The target was the addiction module toxin RelE from Bacteria candidate phyla.

Target sequence: MKFIYTKGFQKSFEKLSPKQQSQVENTLKKFALDPLNIMLKNHALHGKLTGFRAIKAANDLRIVFREEQGYIFVVLINVGTHNQIY

Starting nanobody binder, numbered sequentially along the chain: QVQLQESGGGLVQAGGSLRLSCAASGRTSPLFAMGWFRQAPGKEREFVAAVVWILSETYNADSVKGRFTISRDNAKNTVSLQMNSLKPEDTAVYYCAAWRGGDVPGSEPDYWGQGTQVTVSS

Here is the predicted structure of the unmutated complex.
Amino acid sequence: MKFIYTKGFQKSFEKLSPKQQSQVENTLKKFALDPLNIMLKNHALHGKLTGFRAIKAANDLRIVFREEQGYIFVVLINVGTHNQIY
Amino acid sequence: QVQLQESGGGLVQAGGSLRLSCAASGRTSPLFAMGWFRQAPGKEREFVAAVVWILSETYNADSVKGRFTISRDNAKNTVSLQMNSLKPEDTAVYYCAAWRGGDVPGSEPDYWGQGTQVTVSS
């Protein structure tokens, strides 16, 4: 699995607290090992985010992504709280 | 803006070792990756190595795998390139580079250093 870090994702990531950044990093490690790990709550998004997916990094912290070629490539689109994402 | 300053270049005999360093200064918070490219006379600039802040992922060009090791010092936004088993073909100007996003190393870096000469004599 290869992560592609969009500039939008990086801008949102840099605004997170150090604790939140650590939570995202740990979540991406688990995601790279098993993108279908039930604890990640990996699910498709709808509406204006149709075509993207989300995983849960913490209680109110989500990572928005798009996968390609069966998770060979994962494009990280955004990260943030529920209100920041939609 | 971001400024990148290389150090550690010089002349070394084949089979020897050299350690390059690059320090980022200025508005460095948006940086998420740093790395090295090199350009020999009459050739195109080519990728050497990079490290991404998230997960500490590293990438090496095939020509330097097993010989060069990139490392990061998070406290100073500094990367180092340990170059072992140097060959005359490693002779080039080595440029530090930094990314704010994209496909590392495939995307064009956002910032470049001035370059440091590495010369490997036979």
């Amino acid at each position: 699995m290869k992560f592609i870090y969009t500039k939008g994702f990086q801008k949102s990531f840099e605004k997170l607290s150090p604790k939140q950044q650590s939570q995202v990093e740990n979540t991406l490690k688990k995601f790279a090992l098993d993108p279908l790990n039930i604890m990640l709550k990996n699910h498709a998004l709808h509406g204006k985010l149709t075509g993207f997916r989300a995983i849960k990094a913490a209680n109110d912290l989500r990572i928005v992504f798009r996968e390609e070629q069966g998770y060979i490539f994962v494009v990280l689109i955004n990260v943030g709280t529920h209100n920041q994402i939609y | 803006q971001v400024q990148l300053q290389e150090s550690g270049g010089g002349l070394v005999q084949a089979g020897g070792s050299l350690r390059l360093s690059c320090a980022a200064s200025g508005r460095t918070s948006p940086l998420f990756a740093m790395g090295w490219f090199r350009q020999a006379p009459g050739k195109e600039r080519e990728f050497v190595a990079a490290v991404v802040w998230i997960l500490s992922e590293t990438y090496n060009a095939d020509s330097v795998k097993g010989r060069f090791t990139i490392s990061r010092d998070n406290a100073k936004n500094t990367v180092s390139l340990q170059m072992n088993s140097l060959k005359p073909e490693d002779t080039a100007v080595y440029y530090c580079a930094a990314w704010r996003g994209g496909d590392v190393p495939g995307s064009e870096p956002d910032y470049w250093g001035q370059g440091t000469q590495v010369t490997v004599s036979s």

All structures and changes in binding described here were predicted by computation, and none was observed experimentally.

## Candidate 1

G102R, V104I and D110N in CDR3 likely made a poorer binder than the parent, here the starting design. The variant could not be placed on the target with confidence. In the parent, binder G102 formed a backbone-to-backbone hydrogen bond with target strand residue Y5, V104 grazed target K2, and D110 made a salt bridge with target K7. Arginine may have crowded the backbone pairing, and asparagine lacked the charge for the bridge, but these effects could not be separated. The parent was kept.

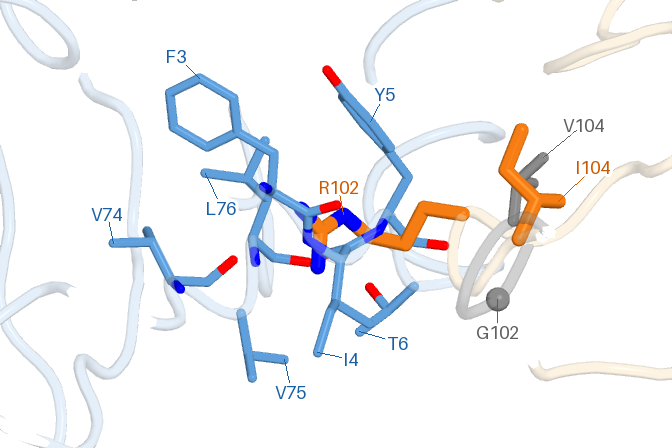
G102R and V104I laid onto the parent's pose near target F3, I4, Y5 and T6, with old side chains gray, new ones orange and target residues blue. Each close-up shows one of several predicted models, with close polar atoms joined by dashes; the description keeps to bonds found in a majority of the models.

## Candidate 2

After F32I in CDR1 and G101A in CDR3, the binder was predicted to hold the target more tightly than the parent did. The smaller, branched isoleucine preserved the phenylalanine's packing against target Y5 and Q10. Binder G101 had only brushed target Y5, whereas alanine packed against target K7. That added nonpolar contact was a plausible source of the gain, although neither mutation was tested alone. This candidate became the parent.

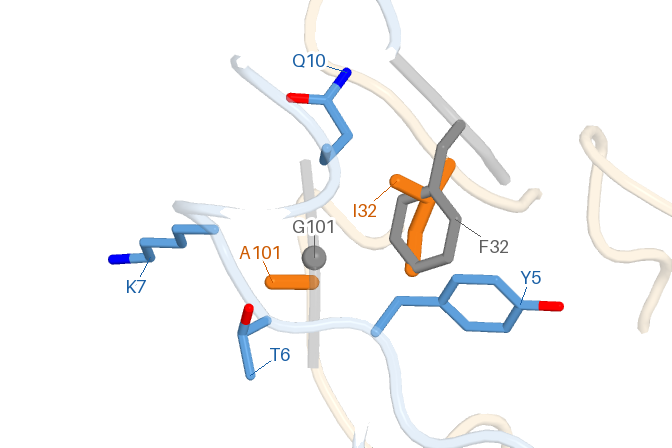
F32I and G101A with target Y5, T6, K7 and Q10.

## Candidate 3

For S29V in CDR1, I54G in CDR2 and P105L in CDR3, the computation gave much weaker binding, with no reliable pose. In the parent, binder S29 had no stable target contact and P105 only skimmed target K2, but I54 packed against the aromatic target residues Y5, F9 and F13. Removing that hydrophobic side chain was the most obvious liability, though replacing the proline could also have loosened CDR3. The parent was retained.

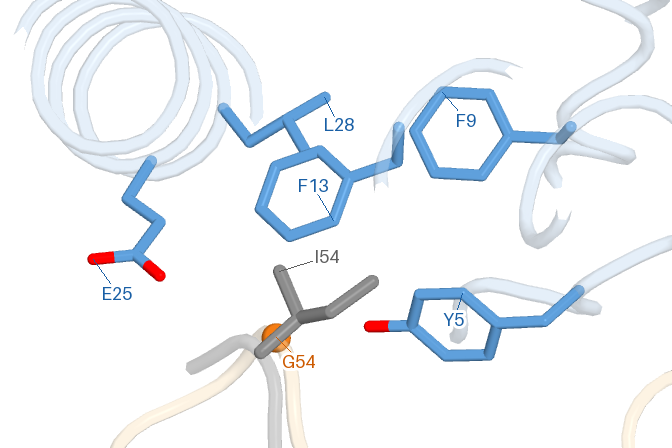
I54G laid onto the parent's pose, with target Y5, F9, F13, E25 and L28.

## Candidate 4

The combination of L55E in CDR2 and D103E in CDR3 greatly weakened the predicted interaction and left the binding mode uncertain. Binder L55 had lain against target F3, E25, L28 and K29, so glutamate would have brought a charge into a largely nonpolar contact, close to the like charge of target E25. D103E kept the charge that paired with target K2, but its extra length may have disturbed that salt bridge. Neither mutation was carried forward.

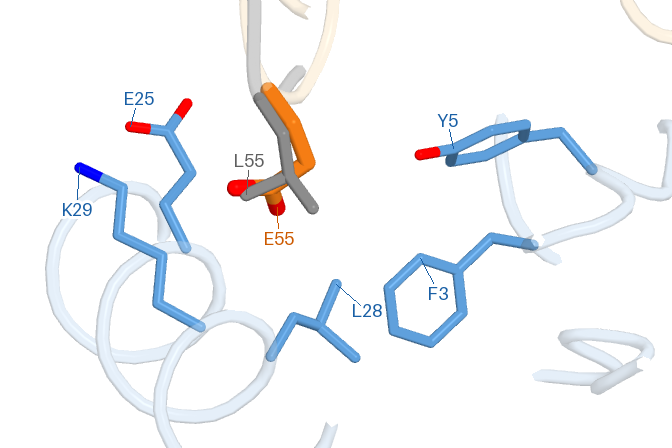
L55E laid onto the parent's pose, with target F3, Y5, E25, L28 and K29.

## Candidate 5

S29H in CDR1, with V52L and I54F in CDR2, likely produced a far poorer binder than the parent. No dependable complex emerged. Binder S29 had made no lasting contact, while V52 had packed on target Y5 and I54 on target Y5, F9 and F13. Both CDR2 replacements were hydrophobic but larger, and together they may have overfilled the space around the target tyrosine. The parent was unchanged.

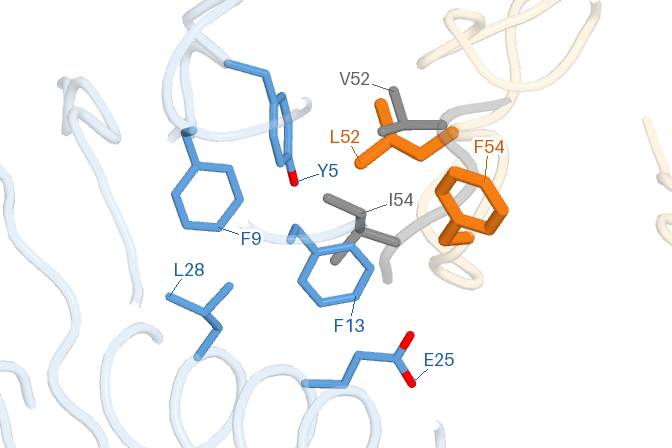
I54F and V52L laid onto the parent's pose, with target Y5, F9, F13, E25 and L28.

## Candidate 6

With I54P in CDR2 and P105L in CDR3, the binder was expected to hold the target much more loosely, and its position was unresolved. Proline would have restricted the CDR2 backbone and offered less reach than isoleucine toward target Y5, F9 and F13. Binder P105 had made only marginal contact with target K2. Because P105L also appeared in candidate 3, the loss could not be assigned to position 54 alone. Both mutations were dropped.

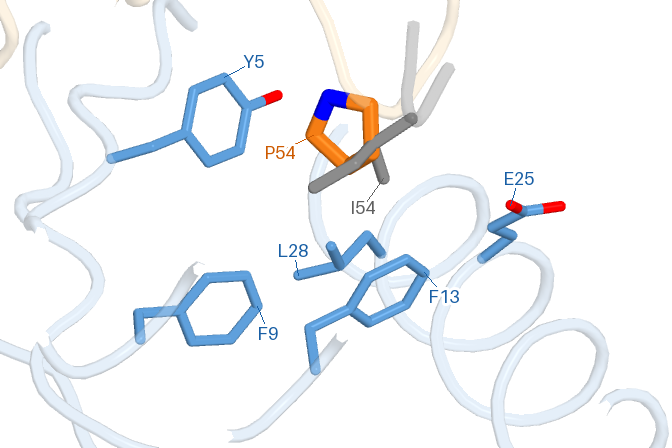
I54P with target Y5, F9, F13, E25 and L28.

## Candidate 7

Much tighter binding was computed for P30S in CDR1, W53K in CDR2 and A101S in CDR3. Binder W53 had lacked a stable target contact, whereas lysine formed a salt bridge with target helix residue E25. Binder P30 had only grazed target Q10 and E14, while S30 made a backbone hydrogen bond to Q10 and packed on E14. Binder S101 kept the alanine's packing on target K7.

The pose also shifted. Binder I54 exchanged target F13 for E25, L55 reached target A32, and R100 gained a backbone hydrogen bond to target Q10. Binder I32 lost its packing on target Q10, and V52 its packing on target Y5. The new charge pair may have encouraged this rearrangement, but the gain belonged to the mutations as a set. This candidate became the parent.

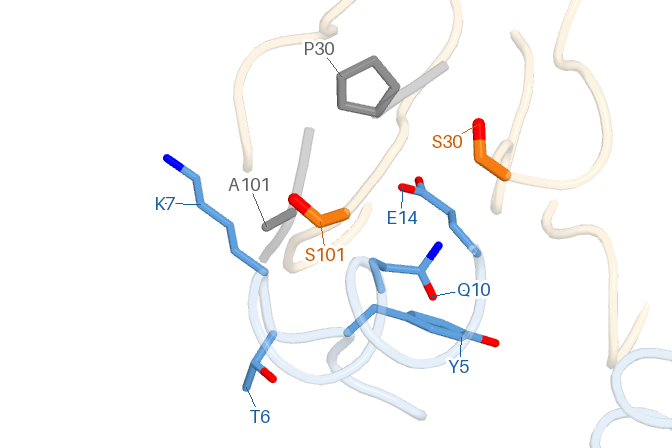
A101S and P30S with target Y5, T6, K7, Q10 and E14.

## Candidate 8

The CDR3 mutations R100W, S101G and S107E left the predicted interaction about as it was. Tryptophan kept the arginine's backbone hydrogen bond to target Q10, replaced its salt bridge to target E14 with a hydrogen bond, and packed along target K7, Q10, K11 and E14. Glycine gave up the serine's packing on target K7, binder D103 lost its packing on target I4, and binder position 107 still had no stable contact. The broader aromatic contact may have offset these losses. The parent was kept.

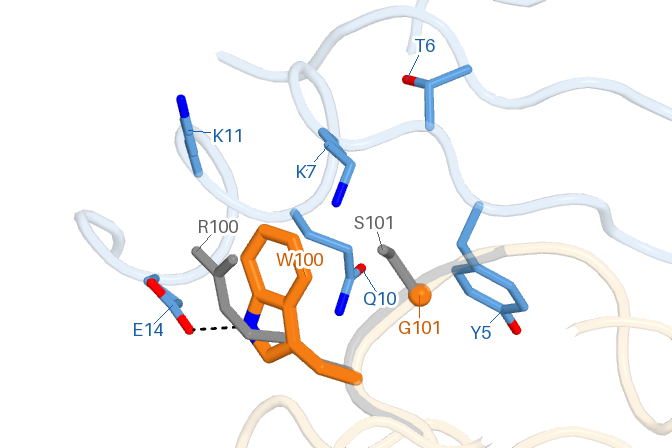
R100W and S101G with target Y5, T6, K7, Q10, K11 and E14.

## Candidate 9

S29D in CDR1 and D103Y in CDR3 likely gave a much poorer binder, for which no trustworthy pose was found. Binder D103 had formed a salt bridge with target K2 and packed on target I4, and tyrosine would have exchanged that compact charge for a bulky neutral ring. Binder S29 had only brushed target F13 and Q21, although an aspartate there might have been repelled by the target's nearby glutamates. Neither mutation was retained.

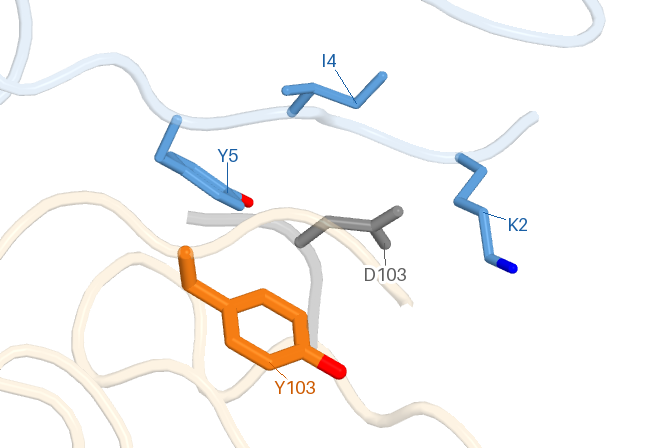
D103Y with target K2, I4 and Y5.

## Candidate 10

After S29N in CDR1 and R100P and G102V in CDR3, the modelled hold on the target was far looser, with no well-defined pose. Binder S29 had been peripheral, but R100 had supplied a salt bridge to target E14 and a backbone hydrogen bond to target Q10. Proline removed the charge and would have constrained the loop. Branched valine may also have obstructed the backbone pairing of binder G102 with target Y5. The parent was unchanged.

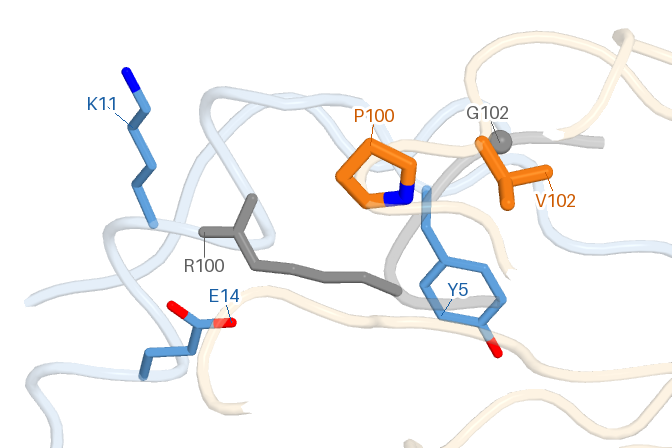
G102V and R100P with target Y5, K11 and E14.

## Candidate 11

The computation gave tighter binding for S30P in CDR1, V52T in CDR2 and G106D in CDR3. The restored proline kept both the backbone hydrogen bond to target Q10 and the packing on target E14, so neither required serine. Binder position 52 lost its faint contact with target Y5, and position 106 had no stable contact before or after. Elsewhere, binder R27 gained a salt bridge with target E14. Proline may have steadied CDR1 in a shape that allowed this bridge, but the explanation was indirect. This candidate became the parent.

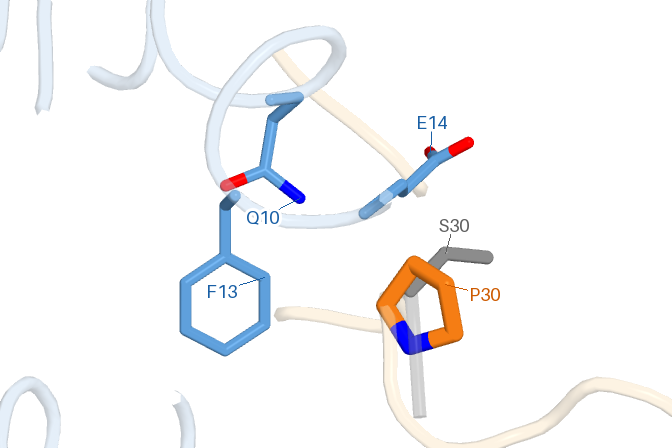
S30P with target Q10, F13 and E14.

## Candidate 12

S29Q in CDR1 and I54L in CDR2 made little difference to the predicted interaction. Glutamine, like serine, only skimmed target F13, Q21 and E25. Leucine preserved the isoleucine's packing on target E25, L28 and K29 and also reached target F3. This patch appeared to accept either aliphatic isomer, and the added contact brought no evident benefit. The parent was retained.

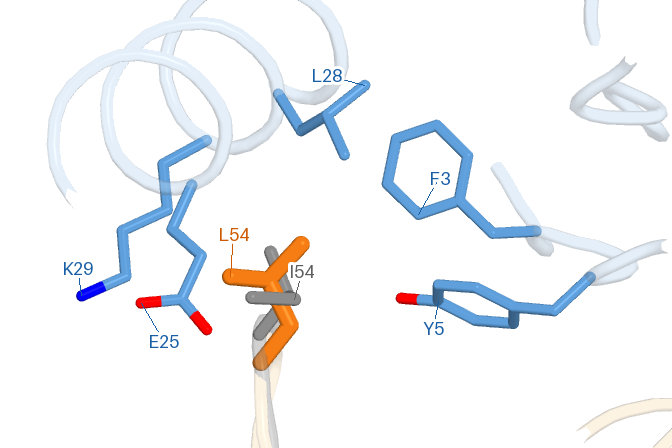
I54L with target F3, Y5, E25, L28 and K29.

## Candidate 13

S29Y in CDR1 and I54M in CDR2 likely made a poorer binder than the parent. Methionine packed on the same target residues as the leucine of candidate 12, while tyrosine traded the serine's light contacts for a glancing one with target E14. Binder P30 gained packing on target F13, and S101 on target Q10, but the salt bridge between binder R27 and target E14 disappeared. The tyrosine may have disturbed CDR1, although a cost from the flexible methionine could not be excluded. Both mutations were dropped.

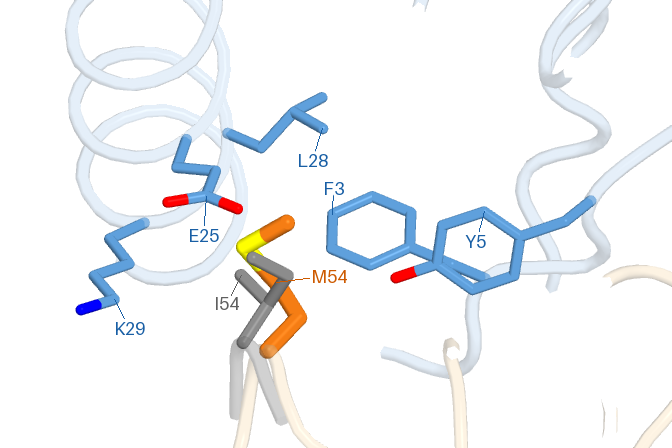
I54M with target F3, Y5, E25, L28 and K29.

## Candidate 14

With I54M in CDR2 and G102S in CDR3, the binder was predicted to hold the target far more loosely, and it could not be positioned reliably. Methionine had preserved the packing on target E25, L28 and K29 in candidate 13, which made G102S the likelier cause. Even a small side chain may have interfered with the backbone hydrogen bond to target Y5, consistent with the candidates carrying arginine or valine there. The parent was kept.

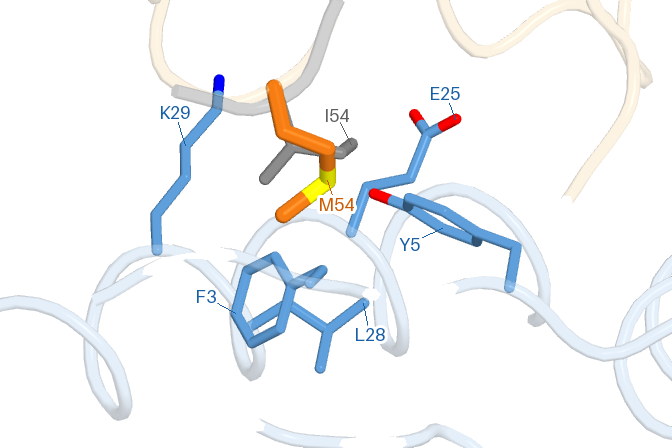
I54M laid onto the parent's pose, with target F3, Y5, E25, L28 and K29.

## Candidate 15

Much weaker binding was computed for S29T and I32Q in CDR1 with S101M in CDR3. Glutamine kept the isoleucine's packing on target Y5 and added a hydrogen bond to target Q10. Methionine extended the serine's contact with target K7 to Y5 and Q10, while threonine only grazed target E14. Binder P30 and R100 gained packing on target F13 and Q10, respectively, but binder R27 lost its bridge to target E14, and binder D103 its packing on target I4. Crowding or partial burial of the polar glutamine may have contributed, though the contacts did not explain the size of the loss. The parent was unchanged.

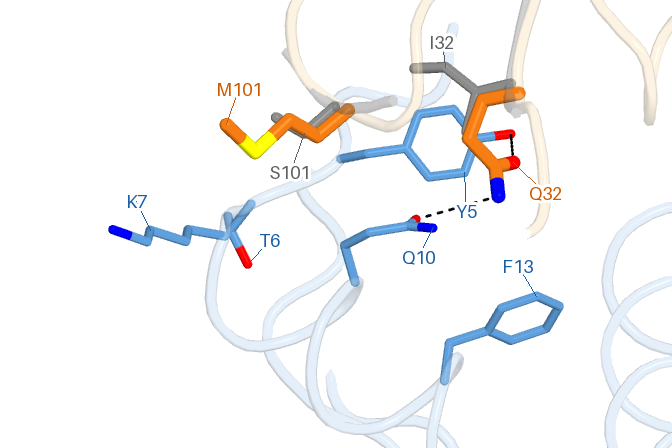
S101M and I32Q with target Y5, T6, K7, Q10 and F13.

## Candidate 16

L55K and Y59E in CDR2, together with S101N in CDR3, greatly weakened the predicted interaction. Lysine kept the leucine's contact with target A32 but lost target F3, which binder I54 now reached. Glutamate lost the tyrosine's faint contact with target K2, and asparagine packed on target Y5 where serine had packed on K7. As in candidate 4, a charge at binder position 55 may have suited the nonpolar patch poorly, but it was again accompanied by other changes. None of these mutations was carried forward.

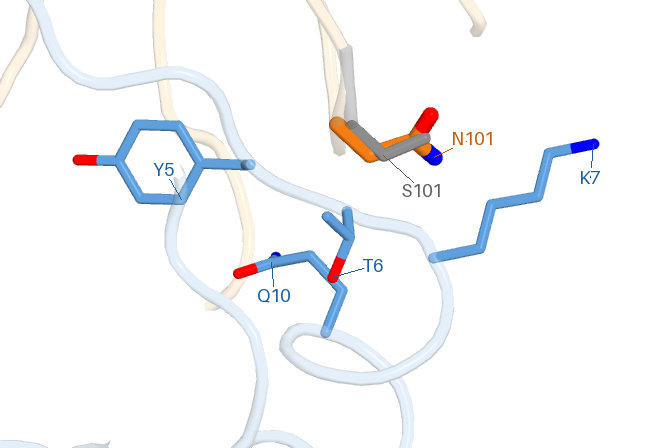
S101N with target Y5, T6, K7 and Q10.

## Final design

Candidate 11 was the best design overall, with a confidently modelled interface and much stronger predicted binding than the start. It carried F32I, V52T, W53K, G101S and G106D, position 30 having returned to proline.

Final binder sequence: QVQLQESGGGLVQAGGSLRLSCAASGRTSPLIAMGWFRQAPGKEREFVAAVTKILSETYNADSVKGRFTISRDNAKNTVSLQMNSLKPEDTAVYYCAAWRSGDVPDSEPDYWGQGTQVTVSS

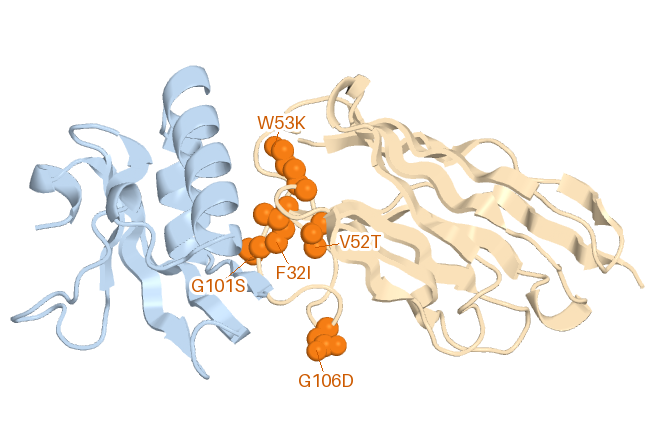
The whole final complex, with the target pale blue, the binder pale orange and side chains that differ from the start shown as orange spheres.

The predictions favored a binder whose CDR3 paired with the target's N-terminal strand. Binder G102 and V104 made backbone hydrogen bonds to target Y5 and K2, while D103 bridged to target K2 and packed on I4. Glycine at 102 and aspartate at 103 appeared worth preserving, since every candidate that replaced either lost its pose, although always alongside other mutations.

On the target's helices, the predictions favored positive binder side chains facing the glutamates: K53 against target E25, and R27 and R100 against target E14, with tryptophan a possible alternative at 100. Binder P30 and R100 also engaged target Q10 through backbone hydrogen bonds. The packing sites suited medium aliphatic side chains, namely binder I32 on target Y5, isoleucine or leucine at 54 on target E25, L28 and K29, and L55 on target F3 and A32. A small residue at binder position 101 suited the contact with target K7.

The changes to avoid, judged only from combined mutations, were a charge at binder position 55, glycine, proline or an aromatic ring at 54, larger side chains at 101, and CDR1 changes that displaced R27 from target E14. Additional contacts did not by themselves ensure tighter predicted binding.